The target is a MEDS domain-containing protein from Bacillales.

Target sequence: MKNQFAQLIQNNESVHIYYNIDDMRSYLDNLVSYIVSGIEQERHTLVIESERLIPLIFEKLEEILTEDQLTYIHTINNFDYYCSSGSFQPAIIFEHLSRHLDPFYKNNRSFQIWAHVEWGQQEGIVPILEEFENEADKLVNKGGLHLVCAYDEERVPEVLKLALMKCHPYLILENKIIPSNLYVMTDAV

Starting minibinder sequence: SLSKSARFLYALFEIIIRILEAQIRRNGGDGSAETKKLEALLPRVRERFRPFLAEVERRDRRRRQ

A model of the two together, with the target as the first chain:
Amino acid sequence: MKNQFAQLIQNNESVHIYYNIDDMRSYLDNLVSYIVSGIEQERHTLVIESERLIPLIFEKLEEILTEDQLTYIHTINNFDYYCSSGSFQPAIIFEHLSRHLDPFYKNNRSFQIWAHVEWGQQEGIVPILEEFENEADKLVNKGGLHLVCAYDEERVPEVLKLALMKCHPYLILENKIIPSNLYVMTDAV
Amino acid sequence: SLSKSARFLYALFEIIIRILEAQIRRNGGDGSAETKKLEALLPRVRERFRPFLAEVERRDRRRRQ
Repeated sequence: MKNQFAQLIQNNESVHIYYNIDDMRSYLDNLVSYIVSGIEQERHTLVIESERLIPLIFEKLEEILTEDQLTYIHTINNFDYYCSSGSFQPAIIFEHLSRHLDPFYKNNRSFQIWAHVEWGQQEGIVPILEEFENEADKLVNKGGLHLVCAYDEERVPEVLKLALMKCHPYLILENKIIPSNLYVMTDAV
Repeated sequence: SLSKSARFLYALFEIIIRILEAQIRRNGGDGSAETKKLEALLPRVRERFRPFLAEVERRDRRRRQ
């Protein structure tokens, strides 16, 4: 996966990937590959991930990275990031992102994002997530960002899966980055 | 010129403001705690956006001259 990330990122200023998580071992390896591919391009990675998985990722990274390279990795607890206001609210989540990105701007650091999307029990979540990801895709395209949005397969009903495939130009399936045939860029080409 | 991260933050603030304005309008002044939080947040986001907006406007003037 590292070479696939490197090729896609090197050739494209805007990259937005939907990752359907169906195997945790592959997920951890692919997240590590994304981080390493970013370091090879002198890019910092903002990792929005669970408190349970963050130590497991660092366990792998500490075996292969130097202390200087480890400074390229920045973590946020995903439940705190997405749900700290009491519910999943796109405007508040994007505002949280703006505050986390201030250090990268102030220090002129290149960055990429890996986001493991989390939400609590919330009625009507599917259209809210669809709105959120449509706005994220606009952000990616306007701002020039490399973004992976990861979702636990068991939490994604078919209607949401179709919406996610429409919002992301690329998918990760079976350890491969593939184009999404449902993707439509909203800016009326 | 505008750095890549500054361009990204400009786009991000523009999206935040647009979503906040739309949600507040959709709530129609219902006085809820949720709406009051959004109404309090909007001016703070607008203040943070001002320097990015000013930089884009400065860059655009230079290119037209």

All structures and outcomes here are computed predictions, with no laboratory measurement behind them.

The first trial makes the substitution Lys4Arg in the binder's first helix, and predicted binding stays put. Lysine rests against the target's Gly144, while arginine hydrogen-bonds to the backbone there and at Glu13. Both put a positive charge near the target's Arg43, and the new bonds bring no clear benefit. The starting design remains the template, the best design so far.

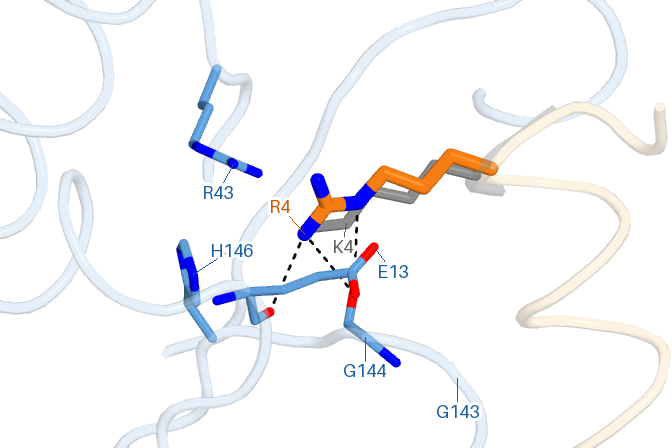
Lys4Arg near the target's Glu13, Arg43 and Gly144, with the old side chain in gray, the new one in orange and target residues in blue. Throughout, dashed lines are the polar contacts of just the one model drawn; the text follows the consensus of the predictions, so the two can differ.

Following Ile16Lys, also in the first helix, predicted binding is sharply reduced. Isoleucine packs against the target's Phe94 and Glu95. Lysine trades that packing for a salt bridge to Glu95, and contacts shift as far away as binder positions 8 and 9. An ion pair seems a poor replacement for a hydrophobic side chain beside an aromatic ring, so Ile16 stays.

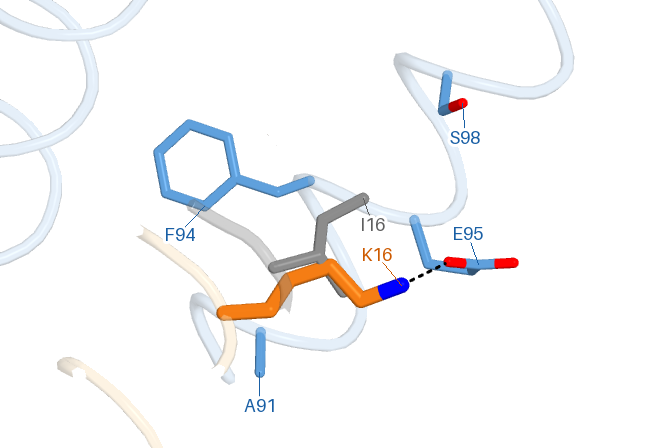
Ile16Lys beside the target's Phe94 and Glu95.

With Glu34Gln, in the second helix, modelled binding holds steady. Glutamate leans on the target's loop residue Gln89, and the neutral amide hydrogen-bonds to it instead. Either arrangement appears to serve, and the template is unchanged.

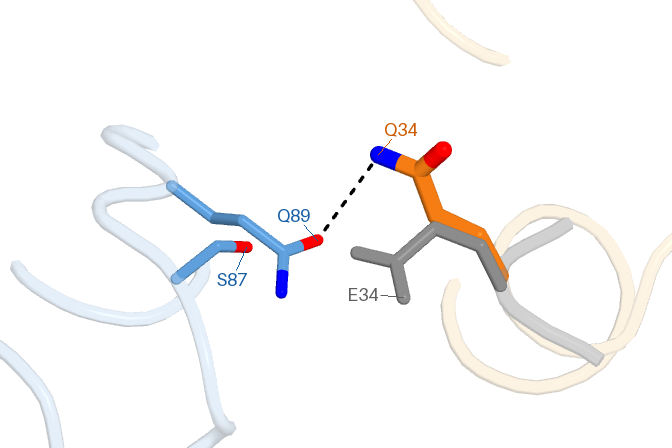
Glu34Gln near the target's Ser87 and Gln89.

The Arg48Met variant is predicted to be far less able to bind the target. From the second helix, arginine forms salt bridges with the target's Glu95 and Asp102 and a hydrogen bond with Ser98. Methionine is long but uncharged, and finds no lasting contact. Losing this polar network probably explains the drop, and the substitution is discarded.

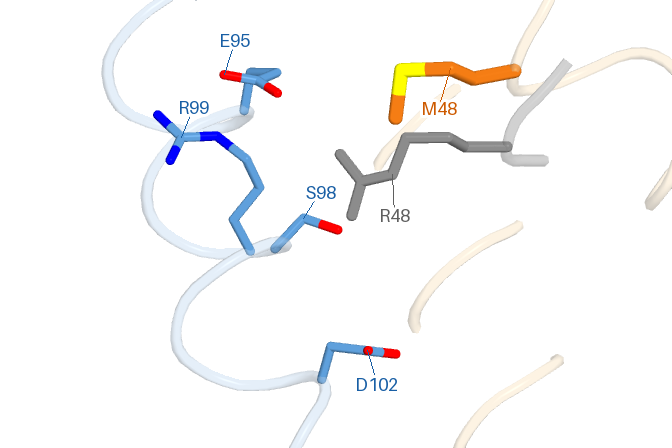
Arg48Met facing the target's Glu95, Ser98 and Asp102.

Once Phe13His is introduced in the first helix, the binder is expected to bind more loosely. Phenylalanine lies against the target's Ser98, which the smaller, more polar histidine fails to hold. The binder's Arg48 also loses its salt bridge to the target's Glu95, so the cost may be indirect and depend on the surroundings. Phe13 is retained.

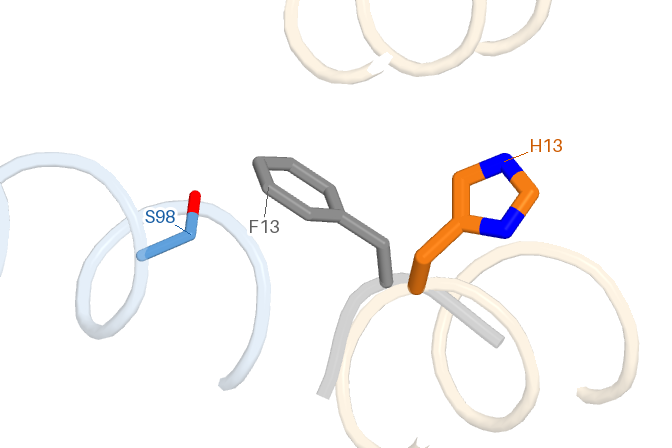
Phe13His next to the target's Ser98.

The modelled interface after Arg48Tyr is much less stable. Tyrosine can donate a hydrogen bond, yet like methionine it makes no steady contact with the target. Together, the two variants suggest that this acidic patch calls for arginine's positive charge as well as its reach. The template keeps Arg48.

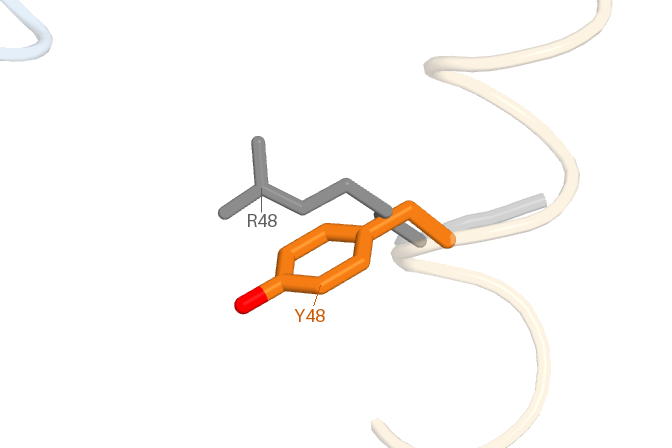
Arg48Tyr, with the old binder laid onto the new pose and no target residue close enough to draw.

The next trial combines Phe13Tyr, Glu14Arg and Val45Glu, and predicted binding goes down steeply. Tyr13 loses the packing on the target's Ser98, and Arg14 gives up a glancing contact with its Lys142. In the second helix, Glu45 brings a negative charge close to the target's Glu95. Repulsion is a reasonable suspect, but the effects cannot be separated, and all three are dropped.

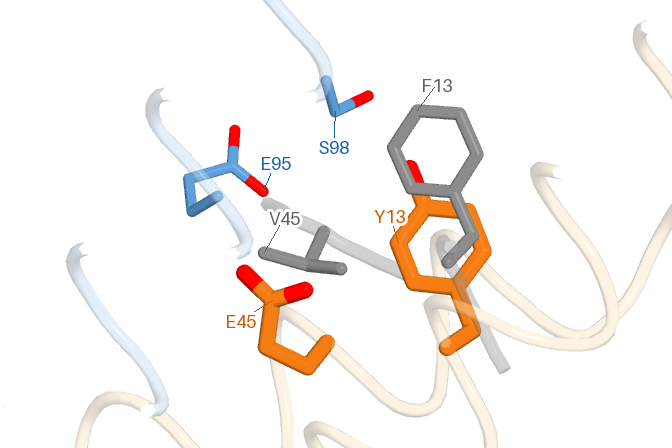
Val45Glu and Phe13Tyr near the target's Glu95 and Ser98.

Following Ala6His, predicted binding is essentially unaltered. The small alanine in the first helix sits against the target's Tyr105, whereas histidine only grazes it. A salt bridge appears between the binder's Glu14 and the target's Lys142, but with no net gain the template stands.

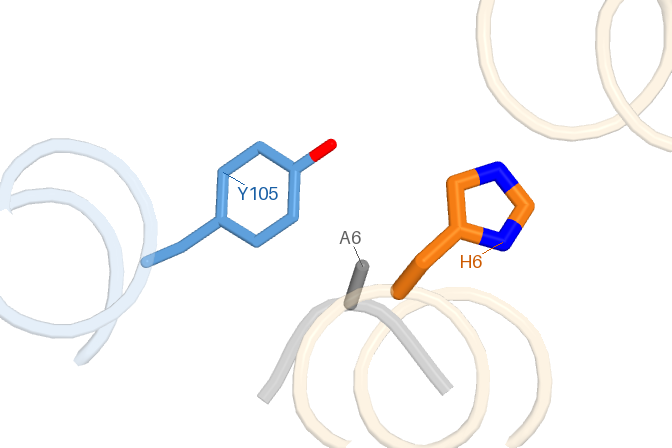
Ala6His beside the target's Tyr105.

With Phe8Ile, predicted binding improves. In the first helix, phenylalanine meets a hydrophobic pocket lined by the target's Leu101, Phe111, Leu139, Gly143 and Leu145. Isoleucine keeps only Phe111, Gly143 and Leu145. However, the binder's Ser5 now hydrogen-bonds to the backbone of the target's Arg109, and its Leu9 reaches the target's Ser98. The more compact side chain may let the helix settle better, despite touching less itself. This variant becomes the template.

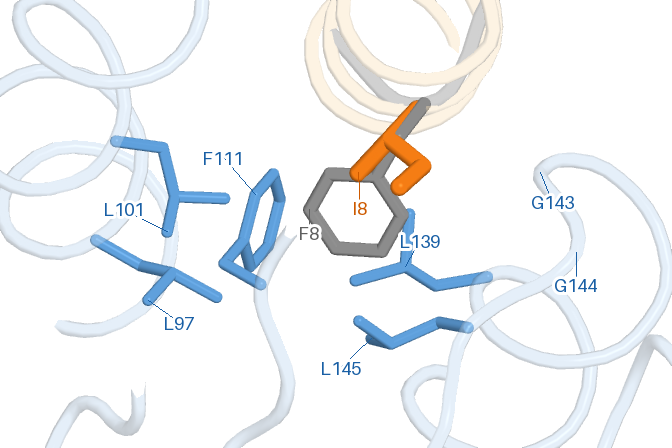
Phe8Ile among the target's Leu101, Phe111, Leu139, Gly143 and Leu145.

The Ser5Gln variant is predicted to be just as able to bind the target. Glutamine preserves serine's packing on the target's Tyr105 and its hydrogen bond to the Arg109 backbone, and adds packing on Arg109 and Phe111. There seems to be room for a longer polar side chain but little reward, so Ser5 remains.

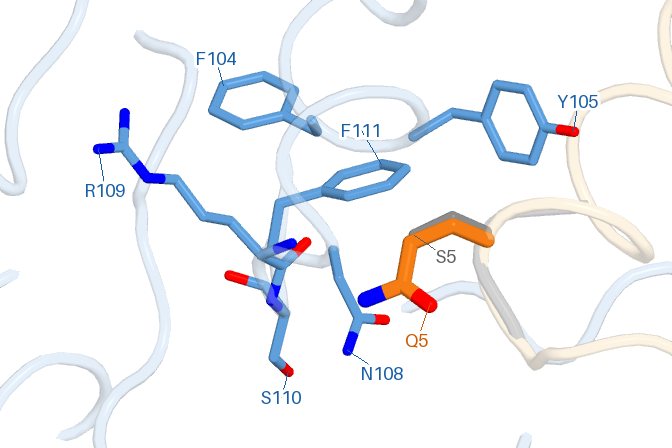
Ser5Gln near the target's Tyr105, Arg109 and Phe111.

Once Lys4Arg, Gln23Leu and Pro51Asp are made together, the binder is expected to bind more tightly. Where Lys4 only brushes the target in this template, Arg4 packs on its Glu13 and hydrogen-bonds to the Gly144 backbone. Positions 23 and 51 make no steady target contact before or after. Further along the second helix, the binder's Glu55 and Arg59 engage the target's Tyr105, while Ser5 loses its backbone hydrogen bond and Phe13 its packing.

Removing a proline could let that helix lie more regularly, but no substitution can be credited individually, and Lys4Arg alone made no clear difference earlier. All three enter the template.

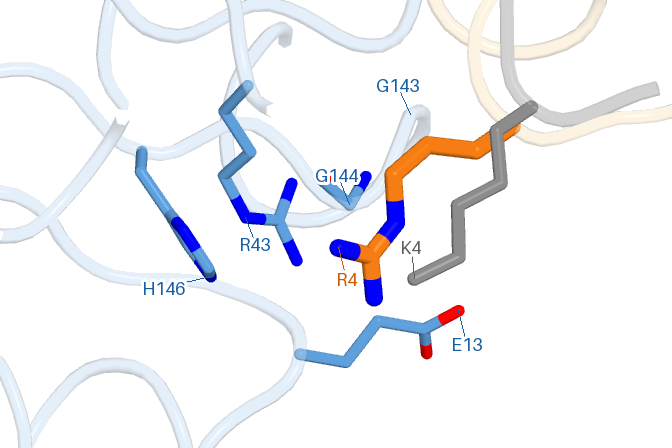
Lys4Arg near the target's Glu13, Arg43 and Gly144.

After Ser5Gln, Phe13His and Ile19Leu, all in the first helix, the modelled interface is about as stable as before. Gln5 again reaches the target's Arg109 and Phe111. Leu19 keeps isoleucine's packing on the target's Ala91, Phe94 and Glu135 and adds Pro90. Phe13 now only skims the target's Ser98, as does histidine, which may be why the earlier penalty is not apparent. The template does not change.

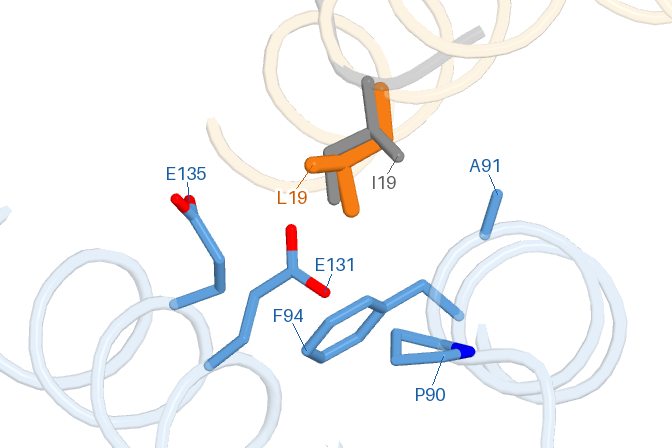
Ile19Leu by the target's Pro90, Ala91, Phe94 and Glu135.

For Ser5Thr, Ile8Met and Arg18Ile together, predicted binding goes down heavily. Thr5 adds packing on the target's Phe111, and Met8 extends to its Leu139. Further along the same helix, Ile18 abandons arginine's salt bridge with the target's Glu135 and makes no lasting contact. That loss may outweigh relief from the nearby positive charges of the target's Lys138 and Lys142, though the other substitutions could contribute. None is kept.

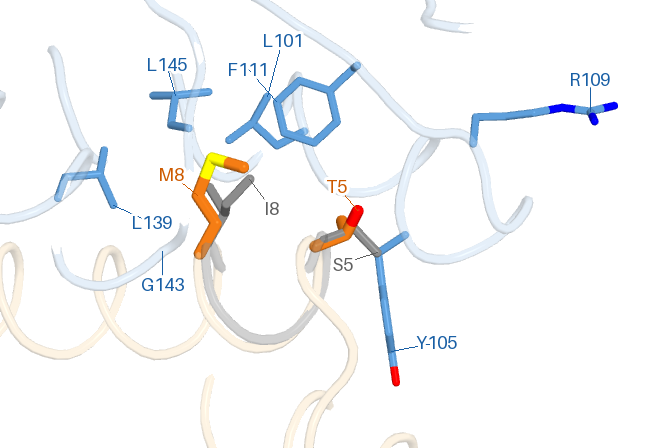
Ile8Met and Ser5Thr near the target's Tyr105, Phe111, Leu139 and Leu145.

Following Leu9Met, modelled binding is much the same. Leucine packs on Ser98 and Tyr105 along a target helix, and the flexible methionine also touches Leu101 and Asp102. The wider contact brings no evident advantage, so Leu9 stays.

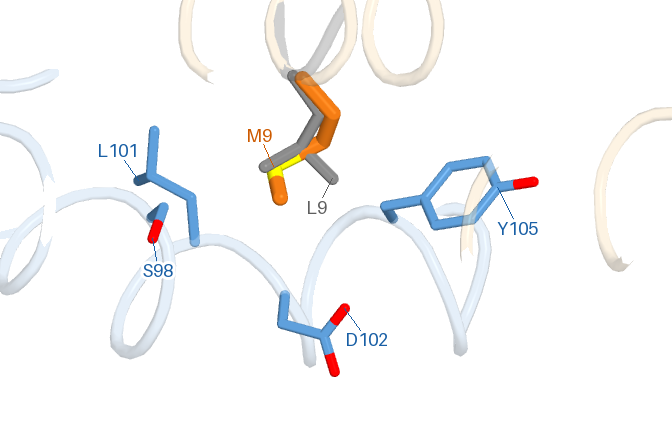
Leu9Met along the target's Ser98, Leu101, Asp102 and Tyr105.

With Arg4Tyr, Leu9Phe and Ala11Ser, predicted binding weakens. Tyr4 leaves the target's Glu13 and Gly144 to pack on Ser110 and Phe111, hydrogen-bonding to the latter's backbone. Phe9 covers the same residues that methionine did, and position 11 remains marginal. The binder's Ala6 and Arg59 lose packing on the target's Tyr105 and Lys106, respectively. The larger rings may disturb the fit, but the cause is not isolated, and the set is rejected.

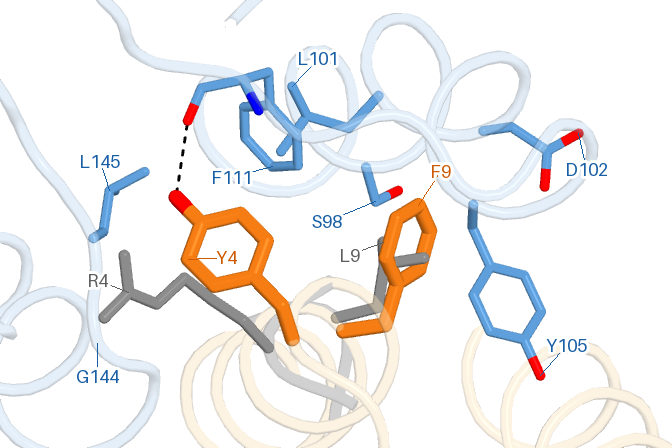
Arg4Tyr and Leu9Phe near the target's Leu101, Tyr105, Phe111 and Gly144.

The variant with Leu12Asn, Glu34Asp and Leu38Ile is expected to bind about as well as the template. Leu12 packs among the target's Phe94, Leu97, Ser98 and Leu139, whereas asparagine hydrogen-bonds to the Phe94 backbone. Asp34 loses a faint contact with the target's Gln89, and Ile38 leaves its Ile92. The contacts do not readily explain why so much lost packing is tolerated. These substitutions are not carried forward.

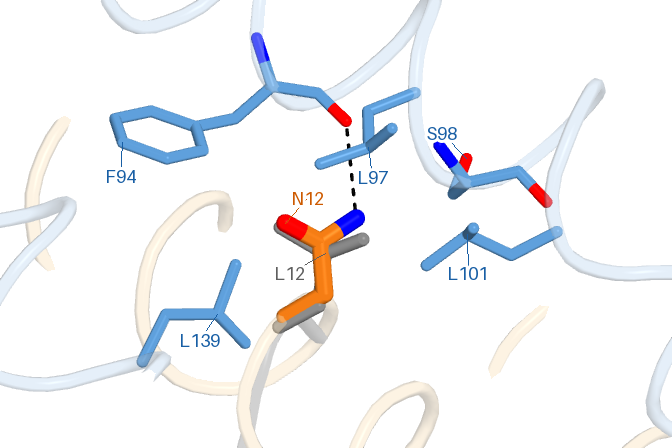
Leu12Asn among the target's Phe94, Leu97, Ser98 and Leu139.

Once Phe13His, Ile15Leu and Glu55Asp are in place, the binder is predicted to bind much as before. His13 gives up only a slight contact. Leu15 stays on the target's Phe94 but exchanges Lys138 and Leu139 for Glu135. Asp55 still packs on the target's Tyr105 and adds a hydrogen bond to it. The conservative changes at 15 and 55 appear to preserve their roles, and the template remains.

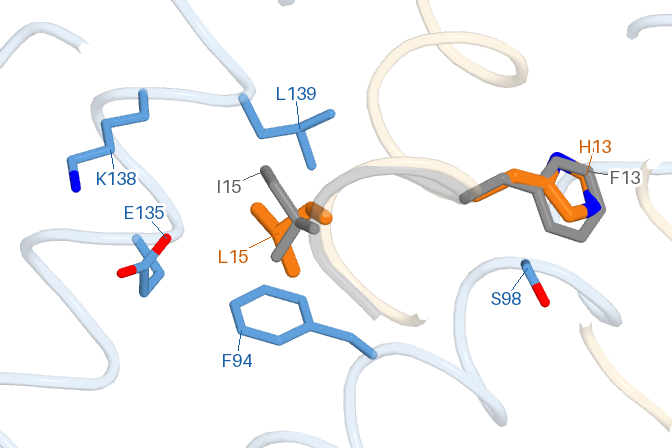
Ile15Leu and Phe13His near the target's Phe94, Ser98, Glu135 and Leu139.

The modelled interface after Arg7Tyr, Lys37Pro and Glu55Phe is far less stable. Tyr7 forfeits arginine's salt bridge with the target's Glu13. Pro37 loses lysine's packing on the target's Ile92 and may distort the second helix. Phe55 still lies on the target's Tyr105, but the binder's Arg59 loses its backbone hydrogen bond there and its packing on Lys106. Any of these could matter, and the set is discarded.

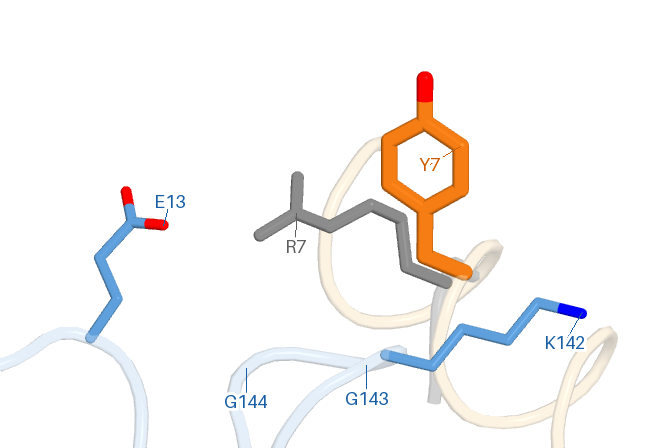
Arg7Tyr near the target's Glu13, Lys142 and Gly143.

The best design is therefore the template carrying Lys4Arg, Phe8Ile, Gln23Leu and Pro51Asp. Its interface is confidently modelled, and it is predicted to bind better than the starting design.

Final sequence: SLSRSARILYALFEIIIRILEALIRRNGGDGSAETKKLEALLPRVRERFRDFLAEVERRDRRRRQ

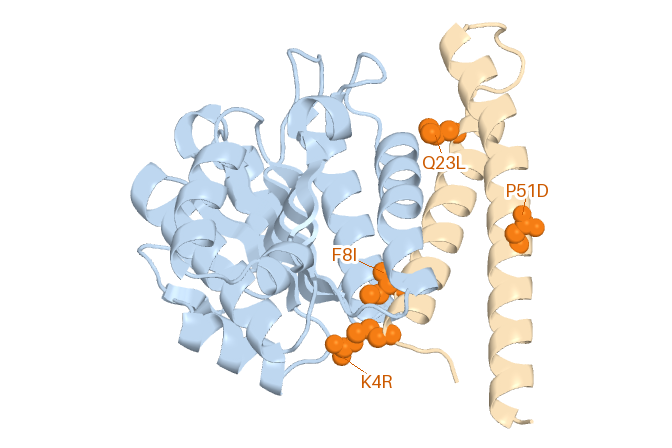
The final complex, with the target in pale blue, the binder in pale orange and side chains that differ from the start as orange spheres.

Against this target, the predictions favor a first helix with a largely hydrophobic face. Binder position 8 prefers compact isoleucine to phenylalanine beside the target's Phe111 and Leu145, and position 16 prefers isoleucine to lysine against its Phe94. Aliphatic residues at binder positions 9, 12, 15 and 19 complete this face, with some latitude, including asparagine at 12 in one combination.

Among polar contacts, the clearest preference is for Arg48 facing the target's Glu95 and Ser98. The binder's Arg7 and Arg18, paired with the target's Glu13 and Glu135, also look worth keeping, though each was replaced only alongside other substitutions. The favored design further brings its Arg4 to the target's Gly144, and its Phe52, Glu55 and Arg59 to the target's Tyr105. Binder positions 5, 6 and 34 tolerate the alternatives tried singly.

The predictions argue against lysine at 16 and uncharged replacements at 48 and, more tentatively, against an acid near the target's Glu95 or a proline within the second helix. Extra contacts alone are an unreliable guide, since several substitutions add them with no predicted gain in binding.